The surface that the binder covers on the DUF167 domain protein from Hypocreales is a set of β-strands with a loop alongside. Valine, alanine and methionine side chains form a nonpolar patch on the strands, accompanied by arginines, threonines and a histidine, while the loop presents glycine, serine and lysine.

The target sequence is: MASGCAVRFVVGSKLSPRIGALVLRLRVKPGTSNDREGVSSVLDDCVELCVAAQARDGEANRAVVRLLSDVVGLPKSRFRLTHGAKSRDKTVMLGGVTAEEAPALASSILGLLQRASG

The starting design, a helical minibinder of 66 residues, is: PAEWQRLFEEFLEQYRREHGVEKLSDAMLREFRRAAREAADSFDLIGFLAENYEPILEGYQEFLNQ

Folding the sequences together gives this model.
């Protein structure tokens, strides 16, 4: 079992019902130019992203959600930044995920992010 | 209070009893209770914990899976 997870399934209440979310742990690299926005790398415990806006700005948060939506191929409305609005370390959640589908979906998302990384 | 808020409070009390002040200080309790009050839902709180409080999040997930 890996101790760190860039994508992790969580539940918000007791196991019944078995609806939860995938938590995506992100590290935003600051100070990049517009032309270099994208997924930098996928590490054991986070996904590194490059965005042009400063990490503490609302523009960076919108850029992160847009980038994830584009790479994963799901609408922006499925992603919610739940923590780290002014931090380089951000948490985004993909909600409405059942415990049954979570392993396959997490693997698919990691694969897409890895393919998109430089 | 919402069900998830009651569950989180119950978890905090249990975690403190099991692990003591070293693992869950009074300052952390105040911060976590504030975070729970301010959170829009359970997943907001989980995101807060996932940033810097991974052991607490792990314990909370175990608590919820019981």
């Amino acid at each position: 079992m890996a101790s760190g997870c860039a994508v992790r399934f969580v539940v918000g209440s007791k196991l019944s019902p078995r609806i939860g979310a995938l938590v995506l742990r992100l590290r935003v690299k600051p100070g990049t130019s517009n032309d270099r926005e994208g997924v930098s790398s996928v590490l054991d415990d986070c996904v590194e992203l490059c965005v042009a806006a400063q990490a503490r700005d609302g523009e960076a948060n919108r850029a992160v959600v847009r980038l994830l939506s584009d790479v994963v191929g799901l609408p922006k409305s499925r992603f919610r930044l739940t923590h780290g609005a002014k931090s380089r370390d951000k948490t985004v959640m993909l909600g409405g995920v059942t415990a049954e589908e979570a392993p396959a979906l997490a693997s698919s998302i990691l694969g897409l992010l890895q393919r998109a990384s430089g | 209070p919402a069900e998830w808020q009651r569950l989180f409070e119950e978890f905090l009390e249990q975690y403190r009893r099991e692990h003591g002040v070293e693992k869950l200080s009074d300052a952390m309790l105040r911060e976590f209770r504030r975070a729970a009050r301010e959170a829009a839902d359970s997943f907001d709180l989980i995101g807060f914990l996932a940033e810097n409080y991974e052991p607490i999040l792990e314990g909370y997930q175990e608590f919820l899976n019981q």

Nothing here has been assayed: all structures and effects on binding are a model's predictions.

In the starting complex, the binder's third helix lays Phe43 and Ile46 against target Val10 and Met93. Its fourth helix runs from target Arg8 and Arg25 to the loop at Gly12 and Ser13, and its first helix reaches Lys14 in the same loop. Each step makes one or more substitutions in the incumbent, the best design so far, and is judged against it.

The first step is G47H, and the variant's predicted grip on the target is far looser than before. Binder Gly47, in the third helix, lies just within reach of target Thr82, His83, Thr91 and Met93. With histidine there, no reliable bound arrangement emerges. Glycine lets a helix approach a sheet closely, and an imidazole ring probably finds no room.

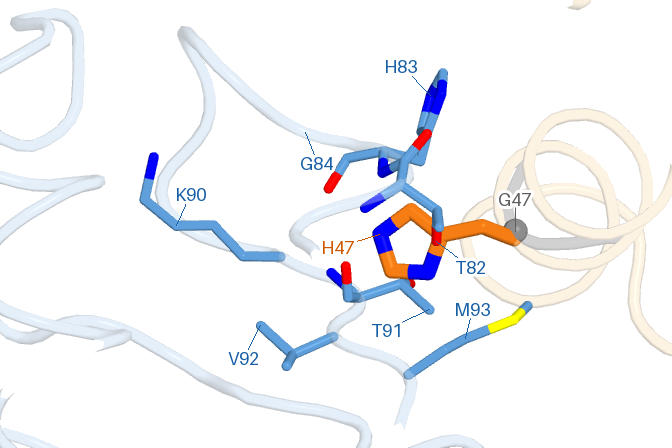
G47H is laid onto the earlier pose, with the old residue gray, the new one orange and target residues, including Thr82, His83, Thr91 and Met93, blue. The close-ups each come from a single predicted structure, whose polar contacts are dashed; the text counts only contacts that most of the models share.

Modelled binding after Q61I is far worse than that of the incumbent. Gln61, in the binder's fourth helix, rests against target Val10 and hydrogen-bonds to the backbone of Val11. The variant cannot be placed with confidence. Isoleucine is shorter and branches next to the backbone, a shape that may fit poorly against this strand.

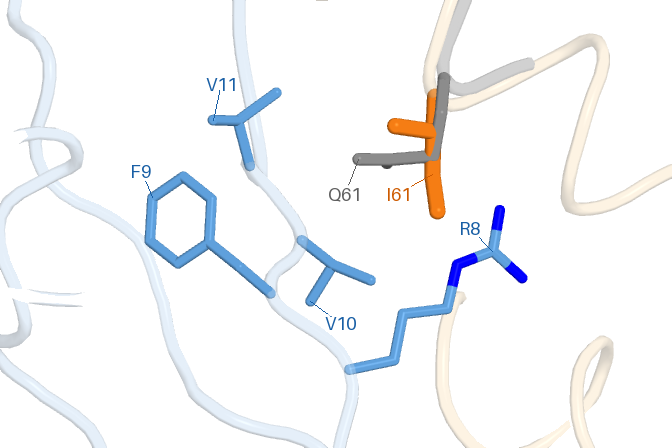
Q61I is overlaid on the earlier pose beside target Arg8, Phe9, Val10 and Val11.

Variant L57I shows a loss in predicted affinity. Binder Leu57, in the fourth helix, lies against target Arg8, whose methylene groups offer some nonpolar surface. The isoleucine variant's position on the target is uncertain. Since the two residues are isomers, the loss probably reflects shape more than hydrophobicity.

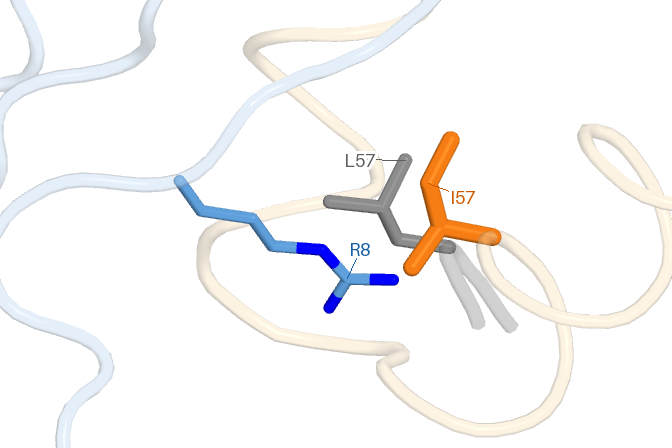
L57I is shown beside target Arg8.

The E54Q change seems to hurt predicted binding, though with some doubt. Glu54, in the binder's fourth helix, forms salt bridges with target Arg8 and Arg25. Glutamine keeps the size but removes the charge, which would be expected to weaken that pairing, although there is no dependable structure to confirm it. The starting design remains the incumbent.

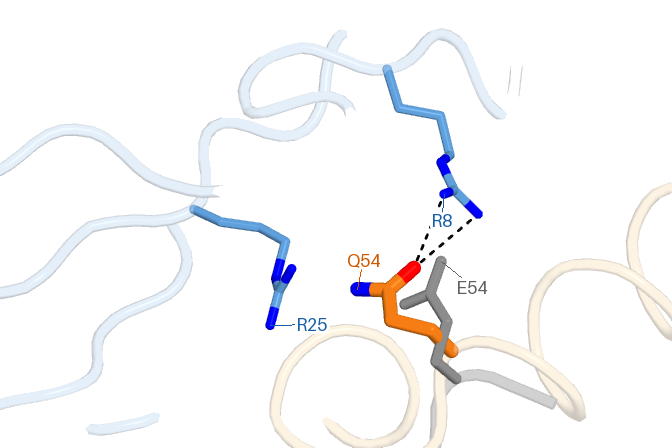
E54Q is shown with target Arg8 and Arg25.

The E51Q variant's computed grip is tighter than before. Binder Glu51, in the third helix, touches and hydrogen-bonds to target His83. Glutamine stays against the histidine but bonds instead to target Thr91 and the backbone of Asp89. An amide can donate hydrogen bonds as well as accept them, which plausibly gives it partners unavailable to a carboxylate. E51Q is carried forward.

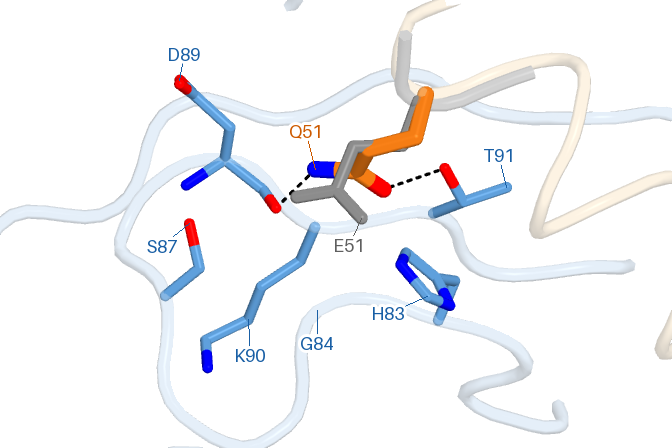
E51Q appears among target His83, Asp89, Lys90 and Thr91.

After Q61N, binding is predicted to be far worse than the incumbent's. Asparagine retains the amide with which binder Gln61 meets the backbone of target Val11, but it is shorter by a methylene group. No convincing complex results, suggesting that an amide is of little use without the length to lie along target Val10.

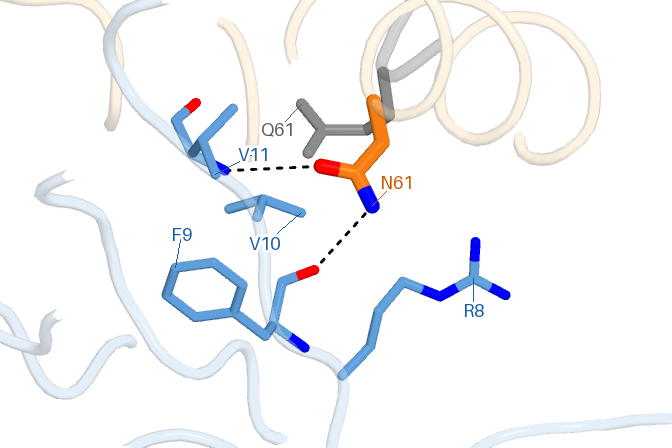
Q61N is drawn beside target Arg8, Phe9, Val10 and Val11.

Variant S42Y/Q51Y, with both substitutions in the third helix, loses predicted affinity. Binder Ser42 hydrogen-bonds to the backbone of target Gly12, whereas Tyr42 bonds to that of Val11 and spreads over Val11 to Ser13. Binder Tyr51 keeps the contacts with target His83 and Asp89 and adds Gly84, but exchanges the bond to Thr91 for one to Ser87. Elsewhere, binder Trp4 gains target Ser13, while binder Leu7 and Phe63 leave target Lys14 and binder Phe43 leaves target Val11. The bulky rings may disturb the fit at the loop, but neither can be blamed alone.

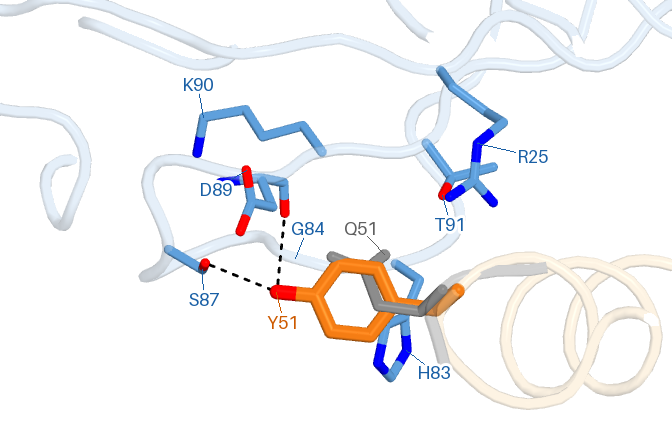
Q51Y is shown with target His83, Gly84, Ser87, Asp89 and Thr91.

The L7D change is predicted to hurt. Leu7, in the binder's first helix, leans on target Lys14, and aspartate does the same, while binder Asp44 gains a salt bridge to target Arg80. These contacts do not explain the loss, though aspartate's low helix propensity may contribute.

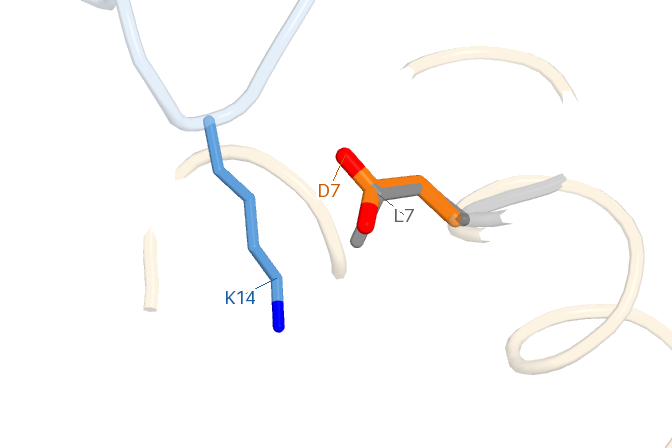
L7D is shown next to target Lys14.

The D44T/E54H variant's modelled grip is far looser than before. Binder Asp44, in the third helix, only grazes target Arg80 and Thr82, whereas binder Glu54 pairs with target Arg8 and Arg25. The variant has no trustworthy placement. Removing both carboxylates opposite an arginine-rich surface is a plausible cause, but their shares cannot be separated.

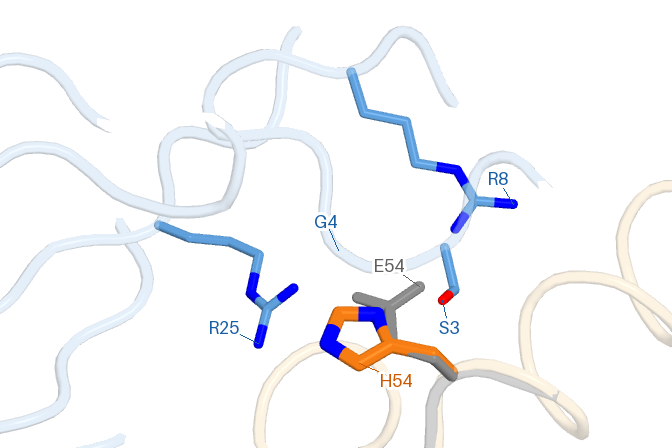
E54H is superimposed on the earlier pose near target Arg8 and Arg25.

Predicted binding after L7E is better than that of the incumbent. Where binder Leu7 meets only target Lys14, glutamate lies against both Ser13 and Lys14, hydrogen-bonding to the serine and to the lysine's backbone. Aspartate carries the same charge without this benefit, so glutamate's extra reach probably matters. The incumbent now carries L7E/E51Q.

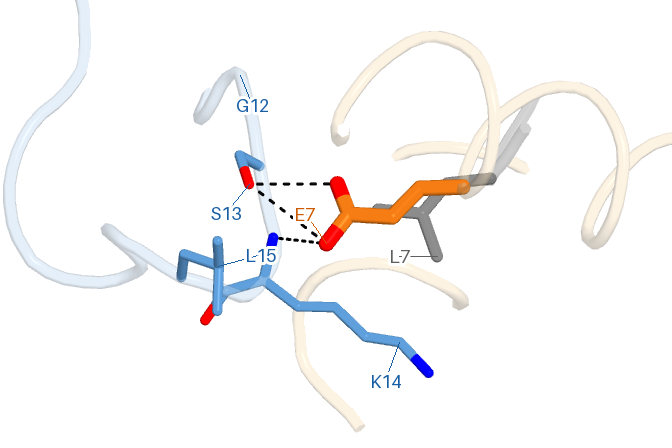
L7E appears beside target Gly12, Ser13, Lys14 and Leu15.

Q61I, repeated on this incumbent, again gives a large loss in computed affinity. This time the contacts can be read: binder Ile61 still touches target Val10 but lacks the hydrogen bond to Val11, and binder Leu64 loses target Gly12. Nonpolar contact with the valine is apparently insufficient when it comes from a short, branched side chain.

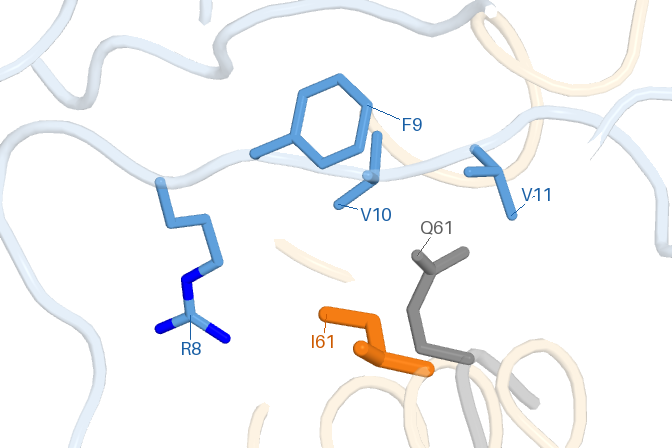
Q61I is shown against target Arg8, Phe9, Val10 and Val11.

The D44E/N65R change seems to help predicted binding. Unlike the shorter aspartate, binder Glu44 forms a salt bridge with target Arg80 and settles against Thr82. Binder position 65, in the fourth helix, merely trades a glancing contact with target Val11 for one with Phe9, and binder Gln51 gains packing against target Asp89. The contacts point toward Glu44, but this step does not isolate it. Both substitutions join the incumbent.

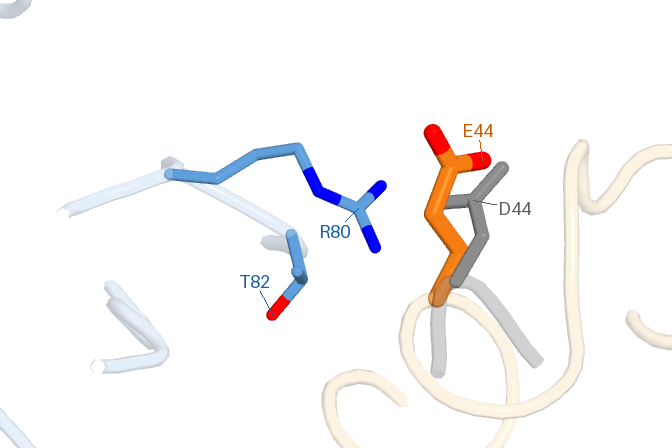
D44E is drawn with target Arg80 and Thr82.

The Q61M variant's predicted grip is about as tight as before, and the incumbent stays. Binder Met61 keeps the contact with target Val10 and gives up the hydrogen bond to Val11, while binder Leu64 loses target Gly12. Isoleucine shows the same changes and fares far worse, so the missing bond alone cannot explain its result. What methionine shares with glutamine, and what isoleucine and asparagine lack, is a long, flexible chain with no early branch.

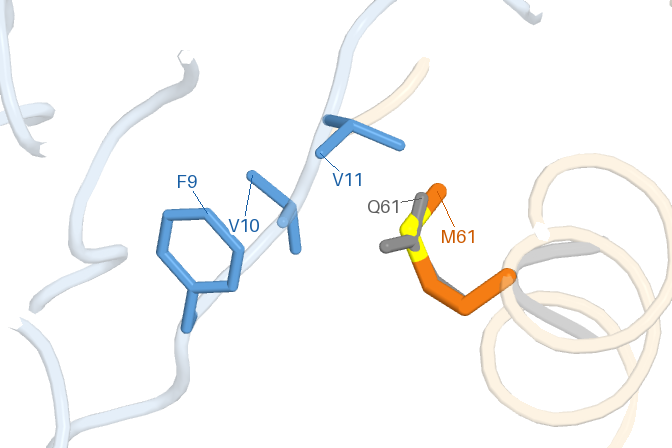
Q61M is shown beside target Phe9, Val10 and Val11.

Computed binding after E7R is far worse than the incumbent's. The packing and hydrogen bonds of binder Glu7 with target Ser13 and Lys14 disappear, and arginine finds no lasting partner. Repulsion from the lysine's positive charge may keep it away from the loop.

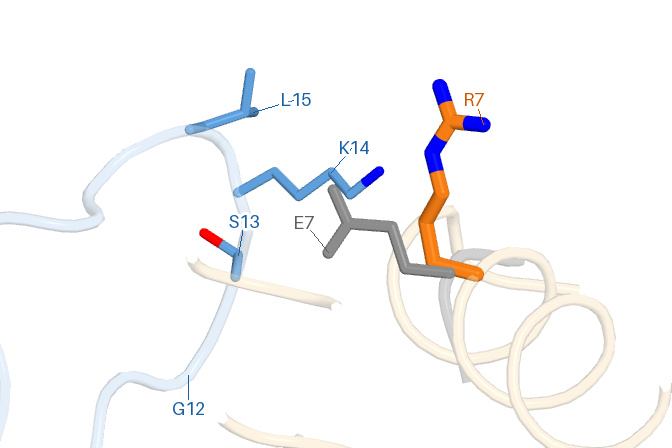
E7R appears with target Gly12, Ser13, Lys14 and Leu15.

Variant S42F/L64T suffers a large loss in predicted affinity. In the incumbent, binder Ser42 bonds to the backbone of target Gly12, and binder Leu64, in the fourth helix, covers target Val11 to Ser13. The variant's binding mode is unresolved. Phenylalanine replaces a small hydroxyl-bearing side chain with a large ring, and threonine offers less nonpolar surface than leucine, so either or both could spoil the fit at the loop.

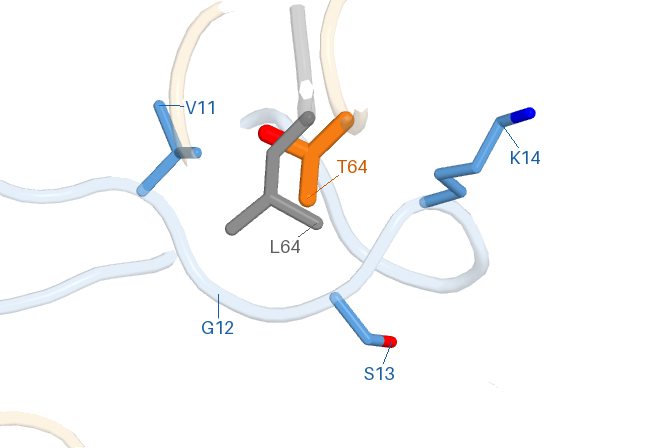
L64T is drawn beside target Val11, Gly12, Ser13 and Lys14.

The F48Y change seems to do little to modelled binding and is not kept. Binder Phe48, in the third helix, rests on target His83, as does tyrosine. The ring presumably supplies the contact, with the added hydroxyl finding no target partner.

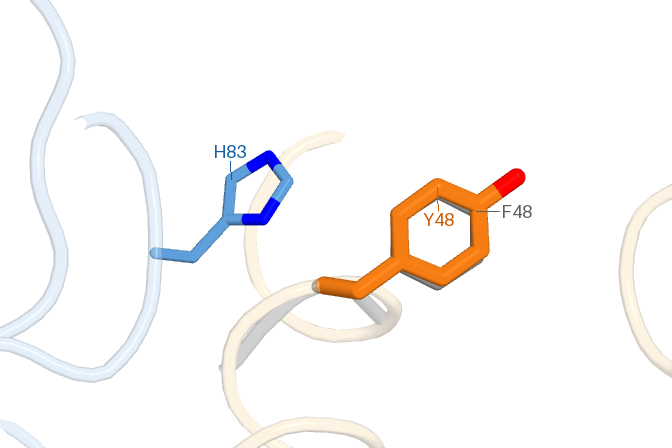
F48Y is shown against target His83.

The A50I variant's computed grip is neither clearly tighter nor looser than before. Binder Ala50, in the third helix, hydrogen-bonds through its backbone to target Arg25. Isoleucine instead presses against target Arg8, Val23 and Arg25, but packing is lost between binder Gln51 and target Asp89, and between binder Leu57 and target Arg8. Gains and losses appear to cancel, and alanine stays.

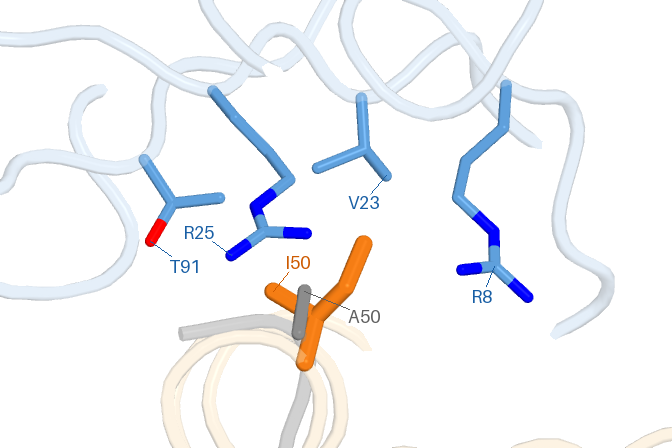
A50I appears among target Arg8, Val23, Arg25 and Thr91.

Predicted binding after R65Q is on par with that of the incumbent, which keeps its arginine. Binder Arg65 only brushes target Phe9, and glutamine is similarly peripheral to target Val11. This indifference supports, without proving, the view that D44E supplies the gain in D44E/N65R.

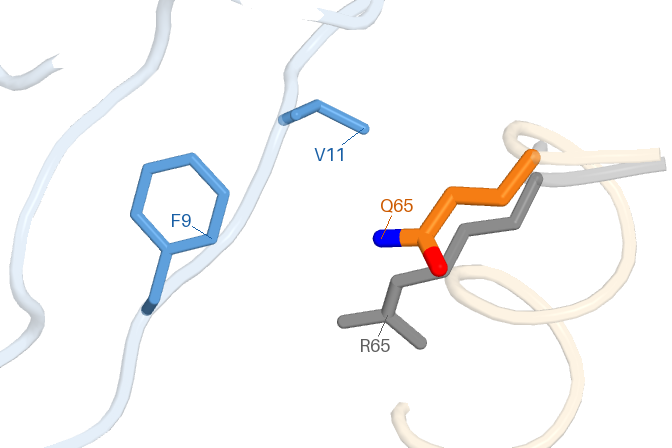
R65Q is shown near target Phe9 and Val11.

Variant F43L shows a loss in modelled affinity. Binder Phe43, in the third helix, spans target Val10, Val11, Gly12, Gly20, Ala21 and Met93, while leucine reaches only Ala21 and Met93. The smaller side chain is still hydrophobic but appears unable to cover the patch as the ring does, so phenylalanine is retained.

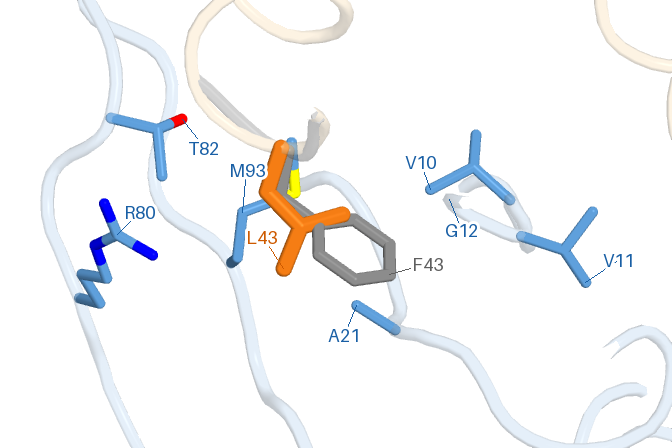
F43L is drawn with target Val10, Val11, Gly12, Ala21 and Met93.

The best design of the series carries L7E/D44E/E51Q/N65R and is predicted to bind far better than the start, with a confidently modelled interface.

Its sequence is: PAEWQREFEEFLEQYRREHGVEKLSDAMLREFRRAAREAADSFELIGFLAQNYEPILEGYQEFLRQ

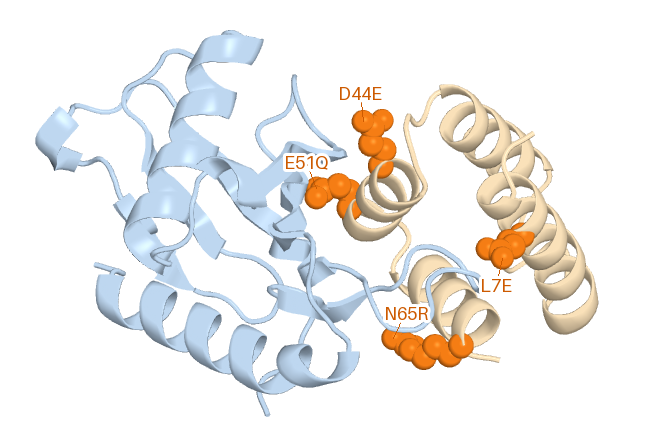
The whole final complex shows the target in pale blue and the binder in pale orange, with side chains that differ from the start as orange spheres.

Against this target, the predictions favor a nonpolar centre made of an aromatic ring at binder position 43 and the neighboring Ile46, both on target Val10 and Met93. They favor glycine over a bulky histidine at binder position 47 and leucine over isoleucine at 57. Binder position 61 does best with a long, flexible side chain, either glutamine or methionine.

Around that centre, they favor polar groups of suitable charge and reach: binder Glu7 at target Ser13 and Lys14, binder Gln51 at target His83 and Thr91, and probably binder Glu44 and Glu54 at target Arg80 and Arg8, respectively. Binder Ser42 and Leu64 are best left against the target loop, although the evidence comes only from paired substitutions. Binder positions 48, 50 and 65 tolerate the alternatives tried. The choices to avoid in the binder, by these predictions, are arginine or aspartate at 7, a smaller aliphatic side chain at 43, bulk at 47, short or β-branched residues at 61 and, less certainly, loss of the negative charge at 54.